# Nanobody edits at the interface with MPRIP

The target is a domain of human myosin phosphatase Rho-interacting protein (MPRIP). The binding site spans several of its beta strands and the neighboring loops, one of which carries two adjacent acidic residues.

Target sequence: KPIYGGWLLLAPDGTDFDNPVHRSRKWQRRFFILYEHGLLRYALDEMPTTLPQGTINMNQCTDVVDGEGRTGQKFSLCILTPEKEHFIRAETKEIVSGWLEMLMVYPR

Starting nanobody (VHH): EVQLVESGGGLVQPGGSLRLSCAASGFDFSRYTMAWYRQAPGKGRELVARIWSGAETYYADSVKGRFTISRDNAKNTLYLQMNSLRPEDTAVYYCAAKNFTGRIDYTEDAYDYWGQGTLVTVSS

Co-folded model of the target and the binder:
Amino acid sequence: KPIYGGWLLLAPDGTDFDNPVHRSRKWQRRFFILYEHGLLRYALDEMPTTLPQGTINMNQCTDVVDGEGRTGQKFSLCILTPEKEHFIRAETKEIVSGWLEMLMVYPR
Amino acid sequence: EVQLVESGGGLVQPGGSLRLSCAASGFDFSRYTMAWYRQAPGKGRELVARIWSGAETYYADSVKGRFTISRDNAKNTLYLQMNSLRPEDTAVYYCAAKNFTGRIDYTEDAYDYWGQGTLVTVSS
Repeated sequence: KPIYGGWLLLAPDGTDFDNPVHRSRKWQRRFFILYEHGLLRYALDEMPTTLPQGTINMNQCTDVVDGEGRTGQKFSLCILTPEKEHFIRAETKEIVSGWLEMLMVYPR
Repeated sequence: EVQLVESGGGLVQPGGSLRLSCAASGFDFSRYTMAWYRQAPGKGRELVARIWSGAETYYADSVKGRFTISRDNAKNTLYLQMNSLRPEDTAVYYCAAKNFTGRIDYTEDAYDYWGQGTLVTVSS
């Protein structure tokens, strides 16, 4: 069941923030849905039935940390999984803080 | 400040057509789910049609095939084309907007913003 949601910006897969060419890449606007069983999926609109662009298994998440040092962007988070790093950015501190609160329960 | 302003209501004979508009301002229209609700005299407010930000639609059974909801994100405007109007369509029609942000429940009908309404009367 969905428990939390909202529009966020997602860094393109494989973005290396130490690479100047990658830092100019446009972040992708996605609607994120967190399900109570720990799946975090994102899609092009807010309907839960929309085919997702991707998913993040929060049950495999190793850390959720502030992203500003890595991304150079305020209100950003880094979600670390064994497979890859995911970078998301919110429009306001209130939005990112709410997401951090919901997501920080998963890292082990 | 958020505003939703409906227009296009009026008196129309049964079988006629009307097009309602809802001009939106003060929020990011393209990211909101938009809806039309109506309230007939002595009755509760009911959902007529809903359109998600990606343009997928839902219609109440009573209006399917007769009404078409649409949106123009460049103009921040929501529309309702009403065809084959019947006397039971008589109501004040309201524009509503919802951003699914934070804790969410897709079964909930609580919308964040509402317009003042526009009266549609279908009568001979």

All structures and binding effects here are predicted by computation, and none is measured. Numbering is sequential along each chain and follows no antibody scheme. Each candidate is made from and compared with the parent, the best design so far.

At the start, the binder's CDR1 touches target W7, R29 and E46. CDR2 meets the acidic loop at target E46 and M47, while CDR3 lies along the target's first strand and reaches the same loop.

## Around the target's E46

The first candidate carries F100V in CDR3, where the phenylalanine rests against target F31 and E46. It ranks worse, and the parent stays. V100 keeps the contact with F31 but no longer reaches E46. Binder T33 also loses its hydrogen bond to E46, and binder R31 its contacts with target W7, although binder G54, T101 and I104 gain contacts. A short, branched side chain probably cannot span the space that the ring fills.

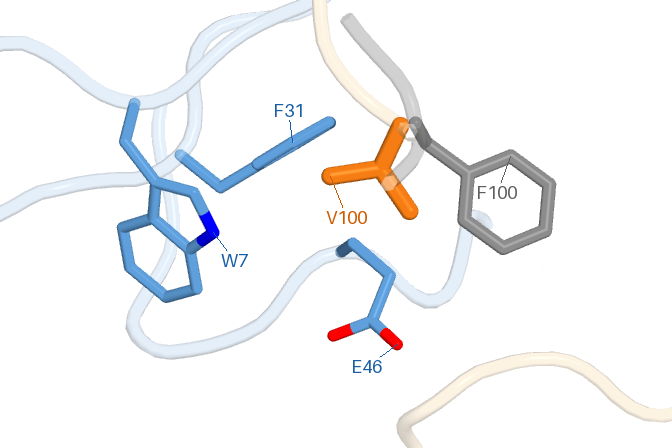
F100V near target W7, F31 and E46, with the old side chain gray, the new one orange and target residues blue. Only one of the repeated predictions is pictured each time, with dashes for its possible hydrogen bonds; only those that persist from model to model count as bonds in the text.

Next is S53E in CDR2, at a serine that hydrogen-bonds to target E46 through both backbone and side chain. The calculation strongly disfavors it, and S53 is retained. The model gives no reliable arrangement of the complex. A likely reason is that glutamate replaces a small hydrogen-bond donor with a longer, negative group beside another carboxylate.

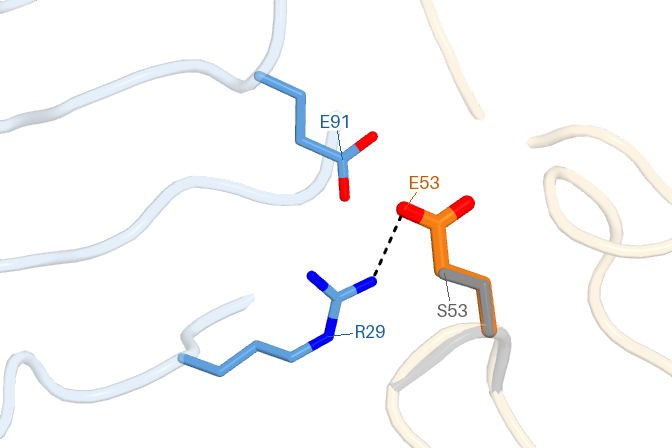
S53E with target R29 and E91, the old binder superimposed on the new pose.

Y32K in CDR1 is paired with G54S in CDR2. In the parent, Y32 only grazes target E46, and G54 grazes D45 and E46. Predicted binding is much weaker, so neither edit is kept. The binder cannot be placed with confidence. Such light contacts do not explain the loss, and the effects of the two edits cannot be separated.

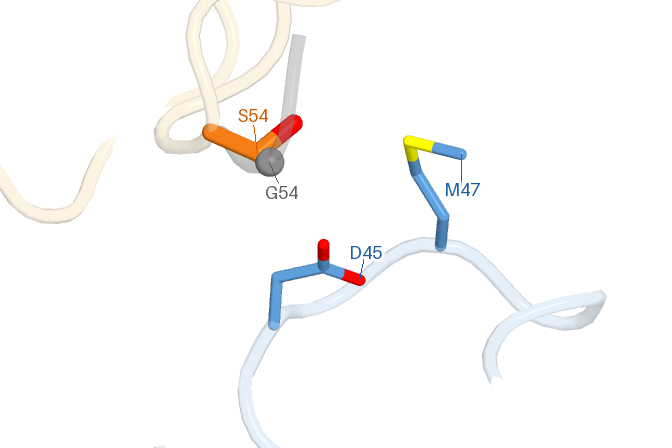
G54S shown with target D45 and M47.

Another pair joins E56S in CDR2 with F100Y in CDR3. Binder E56 lies against target M47, and F100 against target F31 and E46. This candidate ranks better and becomes the parent, carrying both edits forward. The new residues keep the same partners. Serine removes a negative charge near an acidic loop, while tyrosine preserves the ring and adds a hydroxyl. Either could help, but neither is tested alone.

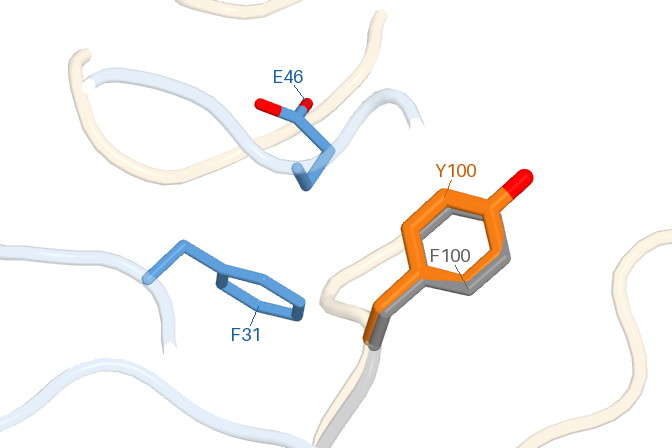
F100Y beside target F31 and E46.

## Packing at the target's M47 and first strand

W52M replaces the CDR2 tryptophan that lies against target E46 and M47. The edit is predicted to destabilize the complex greatly and is dropped. No dependable binding geometry emerges. Methionine is also hydrophobic, but its narrow, flexible chain probably cannot provide the broad, rigid face that the indole offers this loop.

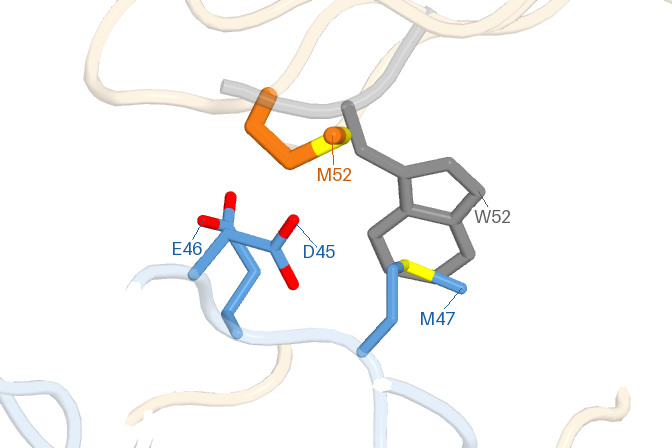
W52M with target D45, E46 and M47.

The following candidate combines S56E with I104V. Binder S56 contacts target M47, and I104 in CDR3 sits against target P2, Y4, G5 and I33. The pair is far inferior by the score, leaving the parent unchanged. Its position on the target is uncertain. Valine is a carbon shorter and may underfill the nonpolar patch, while glutamate restores a negative charge near the acidic loop. How much each contributes is unknown.

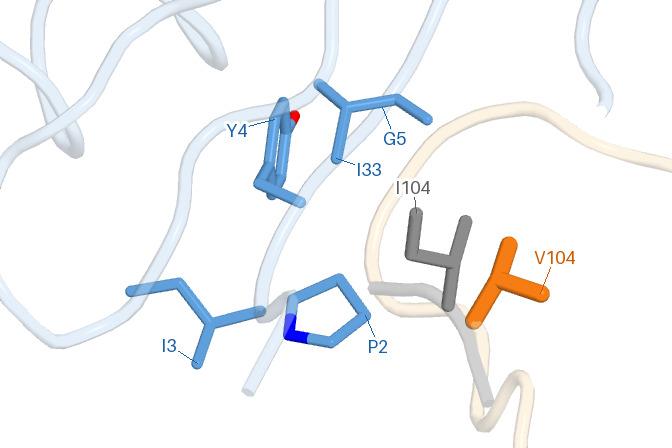
I104V among target P2, I3, Y4, G5 and I33.

## The base of CDR3, near the target's W7

N99E alters a binder residue that makes only glancing contact with target W7. The candidate ranks far worse and is set aside. There is no trustworthy pose from which to read new contacts. If this position is partly enclosed, a carboxylate could lose its surrounding water without gaining a partner.

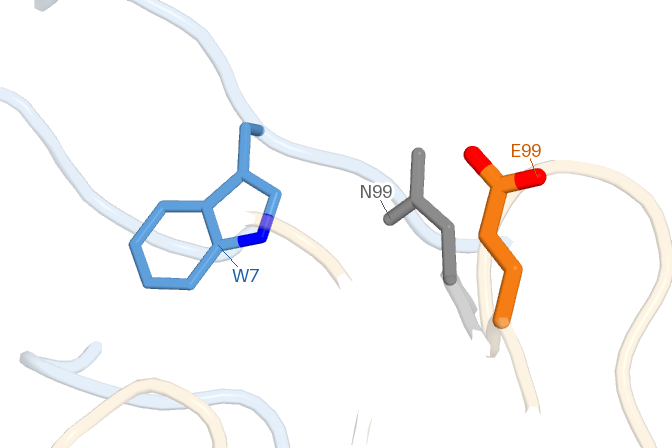
N99E next to target W7.

N99L changes the same asparagine at the edge of target W7. Predicted binding is much stronger, and L99 joins S56 and Y100 in the parent. Leucine still only brushes W7, so direct contact does not explain the gain. Elsewhere, the backbone of binder G54 gains a hydrogen bond to target D45. One reading that fits both edits at position 99 is that a nonpolar side chain helps organize the binding loops, whereas a charged one unsettles them.

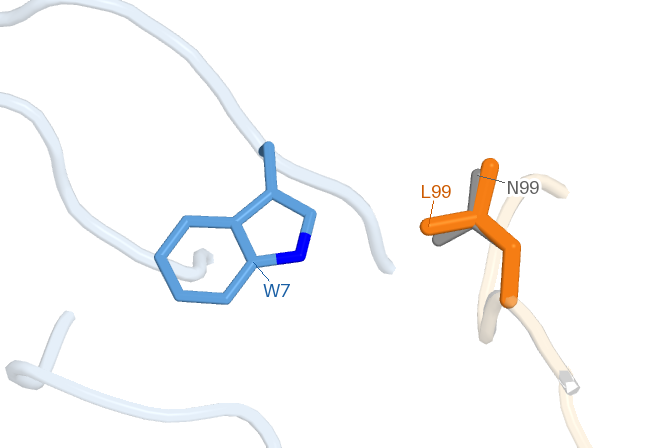
N99L next to target W7.

## The CDR2 turn and the middle of CDR3

A55G removes a methyl group from a CDR2 residue with no consistent target contact. The calculation favors it, and it enters the parent. G55 makes only faint contact with target D45, too little to account for the result. Glycine may allow the turn to adopt backbone angles that are strained for alanine.

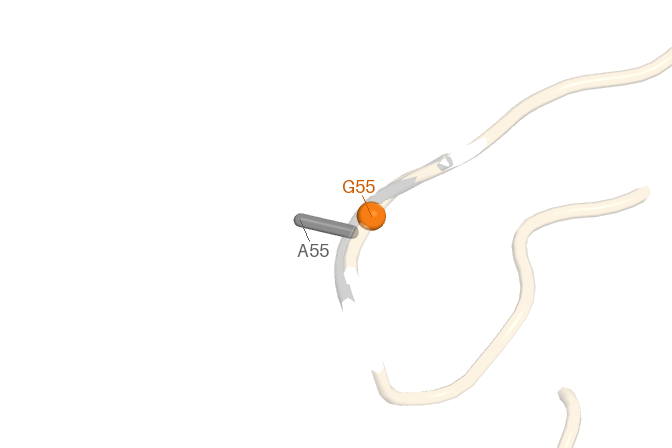
A55G, with no target residue close enough to be drawn.

Y106H changes a CDR3 tyrosine that nestles against target P2, I33 and P48 and hydrogen-bonds to the backbone of E46. By the score it is far inferior, so Y106 stays. H106 contacts target K1 and P2 and bonds to the P2 backbone instead. Other contacts shift too: binder R103 gains a salt bridge to target E101, while binder W52 leaves target P48 and binder I104 leaves target G5. Tyrosine's longer reach and hydroxyl probably tie the target's N-terminal segment to its acidic loop in a way that histidine cannot.

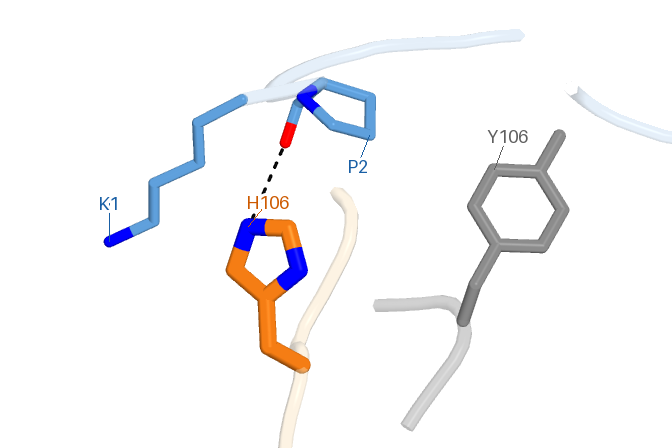
Y106H with target K1 and P2, the old binder superimposed on the new pose.

G102F places a ring on a CDR3 residue whose backbone hydrogen-bonds to the backbone of target G5. This is predicted to destabilize the complex severely, and glycine is kept. The model finds no convincing placement for the binder. Backbone pairing needs a close approach, which a bulky side chain would plausibly block.

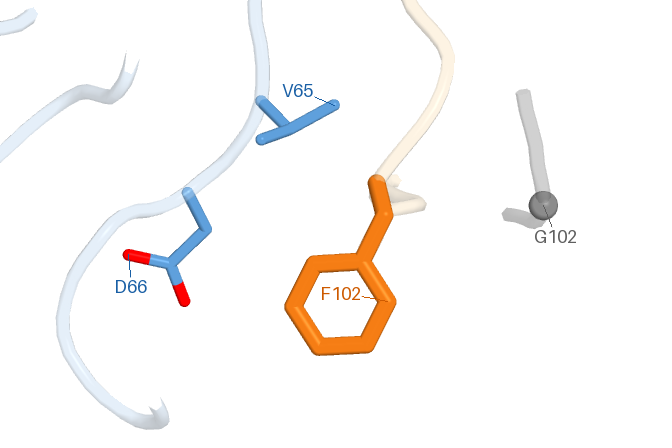
G102F with target V65 and D66, the old binder superimposed on the new pose.

## Contacts with the target's D45, M47 and Y4

G54K adds a long, positive side chain where the CDR2 backbone hydrogen-bonds to target D45. It ranks far worse than the parent and is not carried forward. K54 lies against D45, but the hydrogen bond is gone. Opposite charges might be expected to attract, yet no salt bridge appears. The shape of the turn seems to matter more here than its charge.

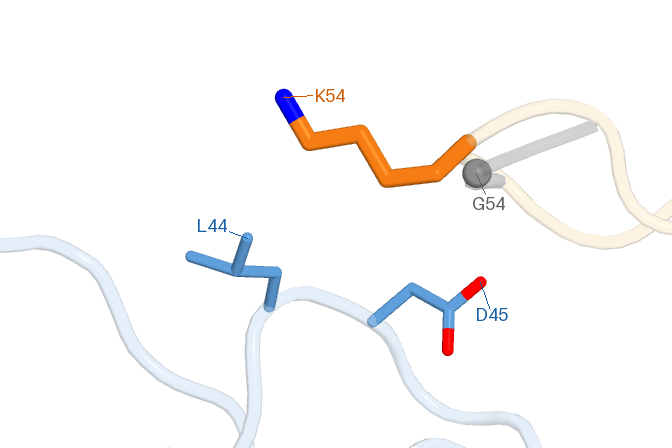
G54K beside target L44 and D45.

G54N puts a smaller, neutral side chain on the same glycine, the partner of target D45. Predicted binding is much weaker, and G54 remains. The resulting pose is unreliable. Serine (in a paired edit), lysine and asparagine all fare badly here, which suggests that the turn needs glycine's small size or its backbone freedom.

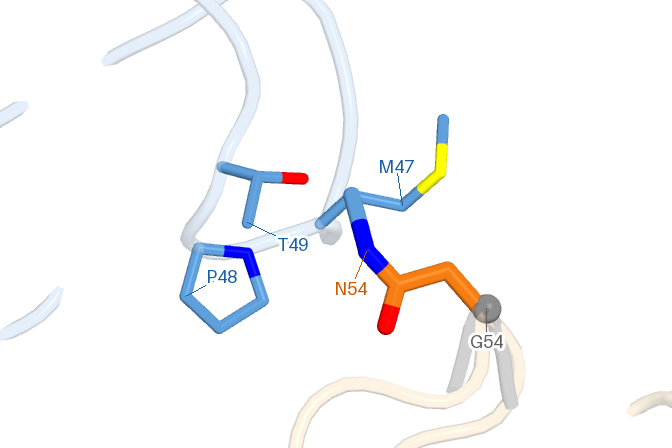
G54N with target M47, P48 and T49, the old binder superimposed on the new pose.

S56L and R103M together make two binder positions more hydrophobic. In the parent, S56 touches target M47 and R103 rests on target Y4. The pair is heavily disfavored by the calculation, and the parent stands. L56 retains M47, while M103 retains Y4 and adds the target's helical M102. However, binder T33 loses its backbone hydrogen bond to target E46, and binder W52 and Y106 lose contact with target P48 and I33, respectively. Binder D28 also comes near the like-charged target E91. These changes suggest a less favorable seating of the binder, though neither edit can be singled out.

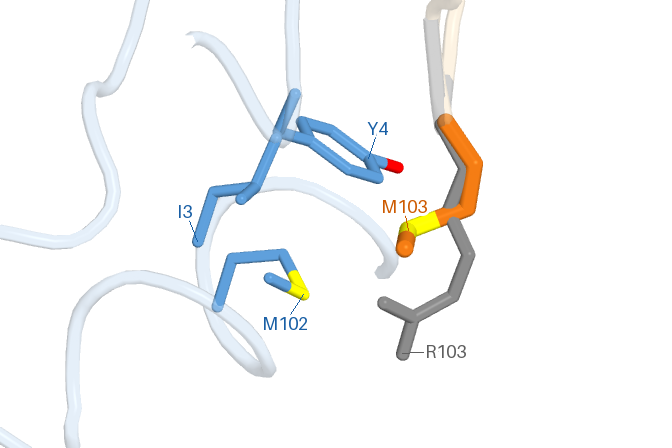
R103M with target I3, Y4 and M102.

## The whole interface

The best design overall is the A55G candidate, which carries A55G, E56S, N99L and F100Y. It ranks far better than the start, and its interface is predicted with confidence.

Final nanobody: EVQLVESGGGLVQPGGSLRLSCAASGFDFSRYTMAWYRQAPGKGRELVARIWSGGSTYYADSVKGRFTISRDNAKNTLYLQMNSLRPEDTAVYYCAAKLYTGRIDYTEDAYDYWGQGTLVTVSS

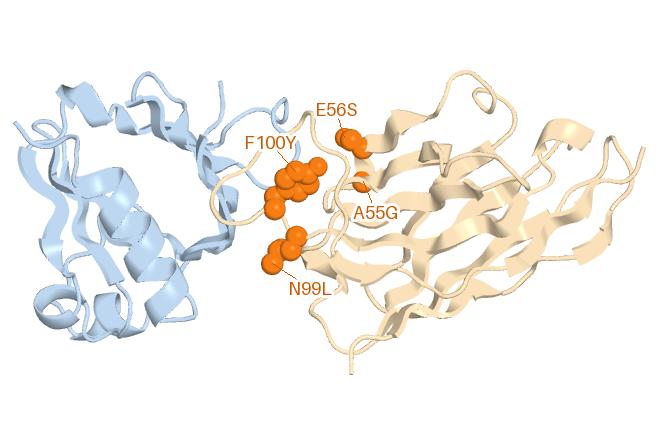
The final complex, with the target pale blue, the binder pale orange and the side chains that differ from the start as orange spheres.

The predictions favor a binder that surrounds target E46 with small hydrogen-bonding residues and large rings. Binder T33 and S53 supply the hydrogen bonds, and W52 covers target E46, M47 and P48. An aromatic residue at binder position 100 spans target F31 and E46, while Y106 links target P2, I33 and P48 to the E46 backbone. Along the target's first strand, the preferred design keeps G102 for backbone pairing, with R103 and I104 for packing, although those two are edited only in pairs. Binder R31, which is never varied, contacts target W7 and R29 and forms a salt bridge with E91.

Around these contacts, the calculation prefers glycine at binder positions 54 and 55, leucine at 99, and serine at 56 in combination with Y100. It disfavors glutamate at 53 or 99, smaller replacements for the rings at 52, 100 and 106, and added side chains at 54 or 102.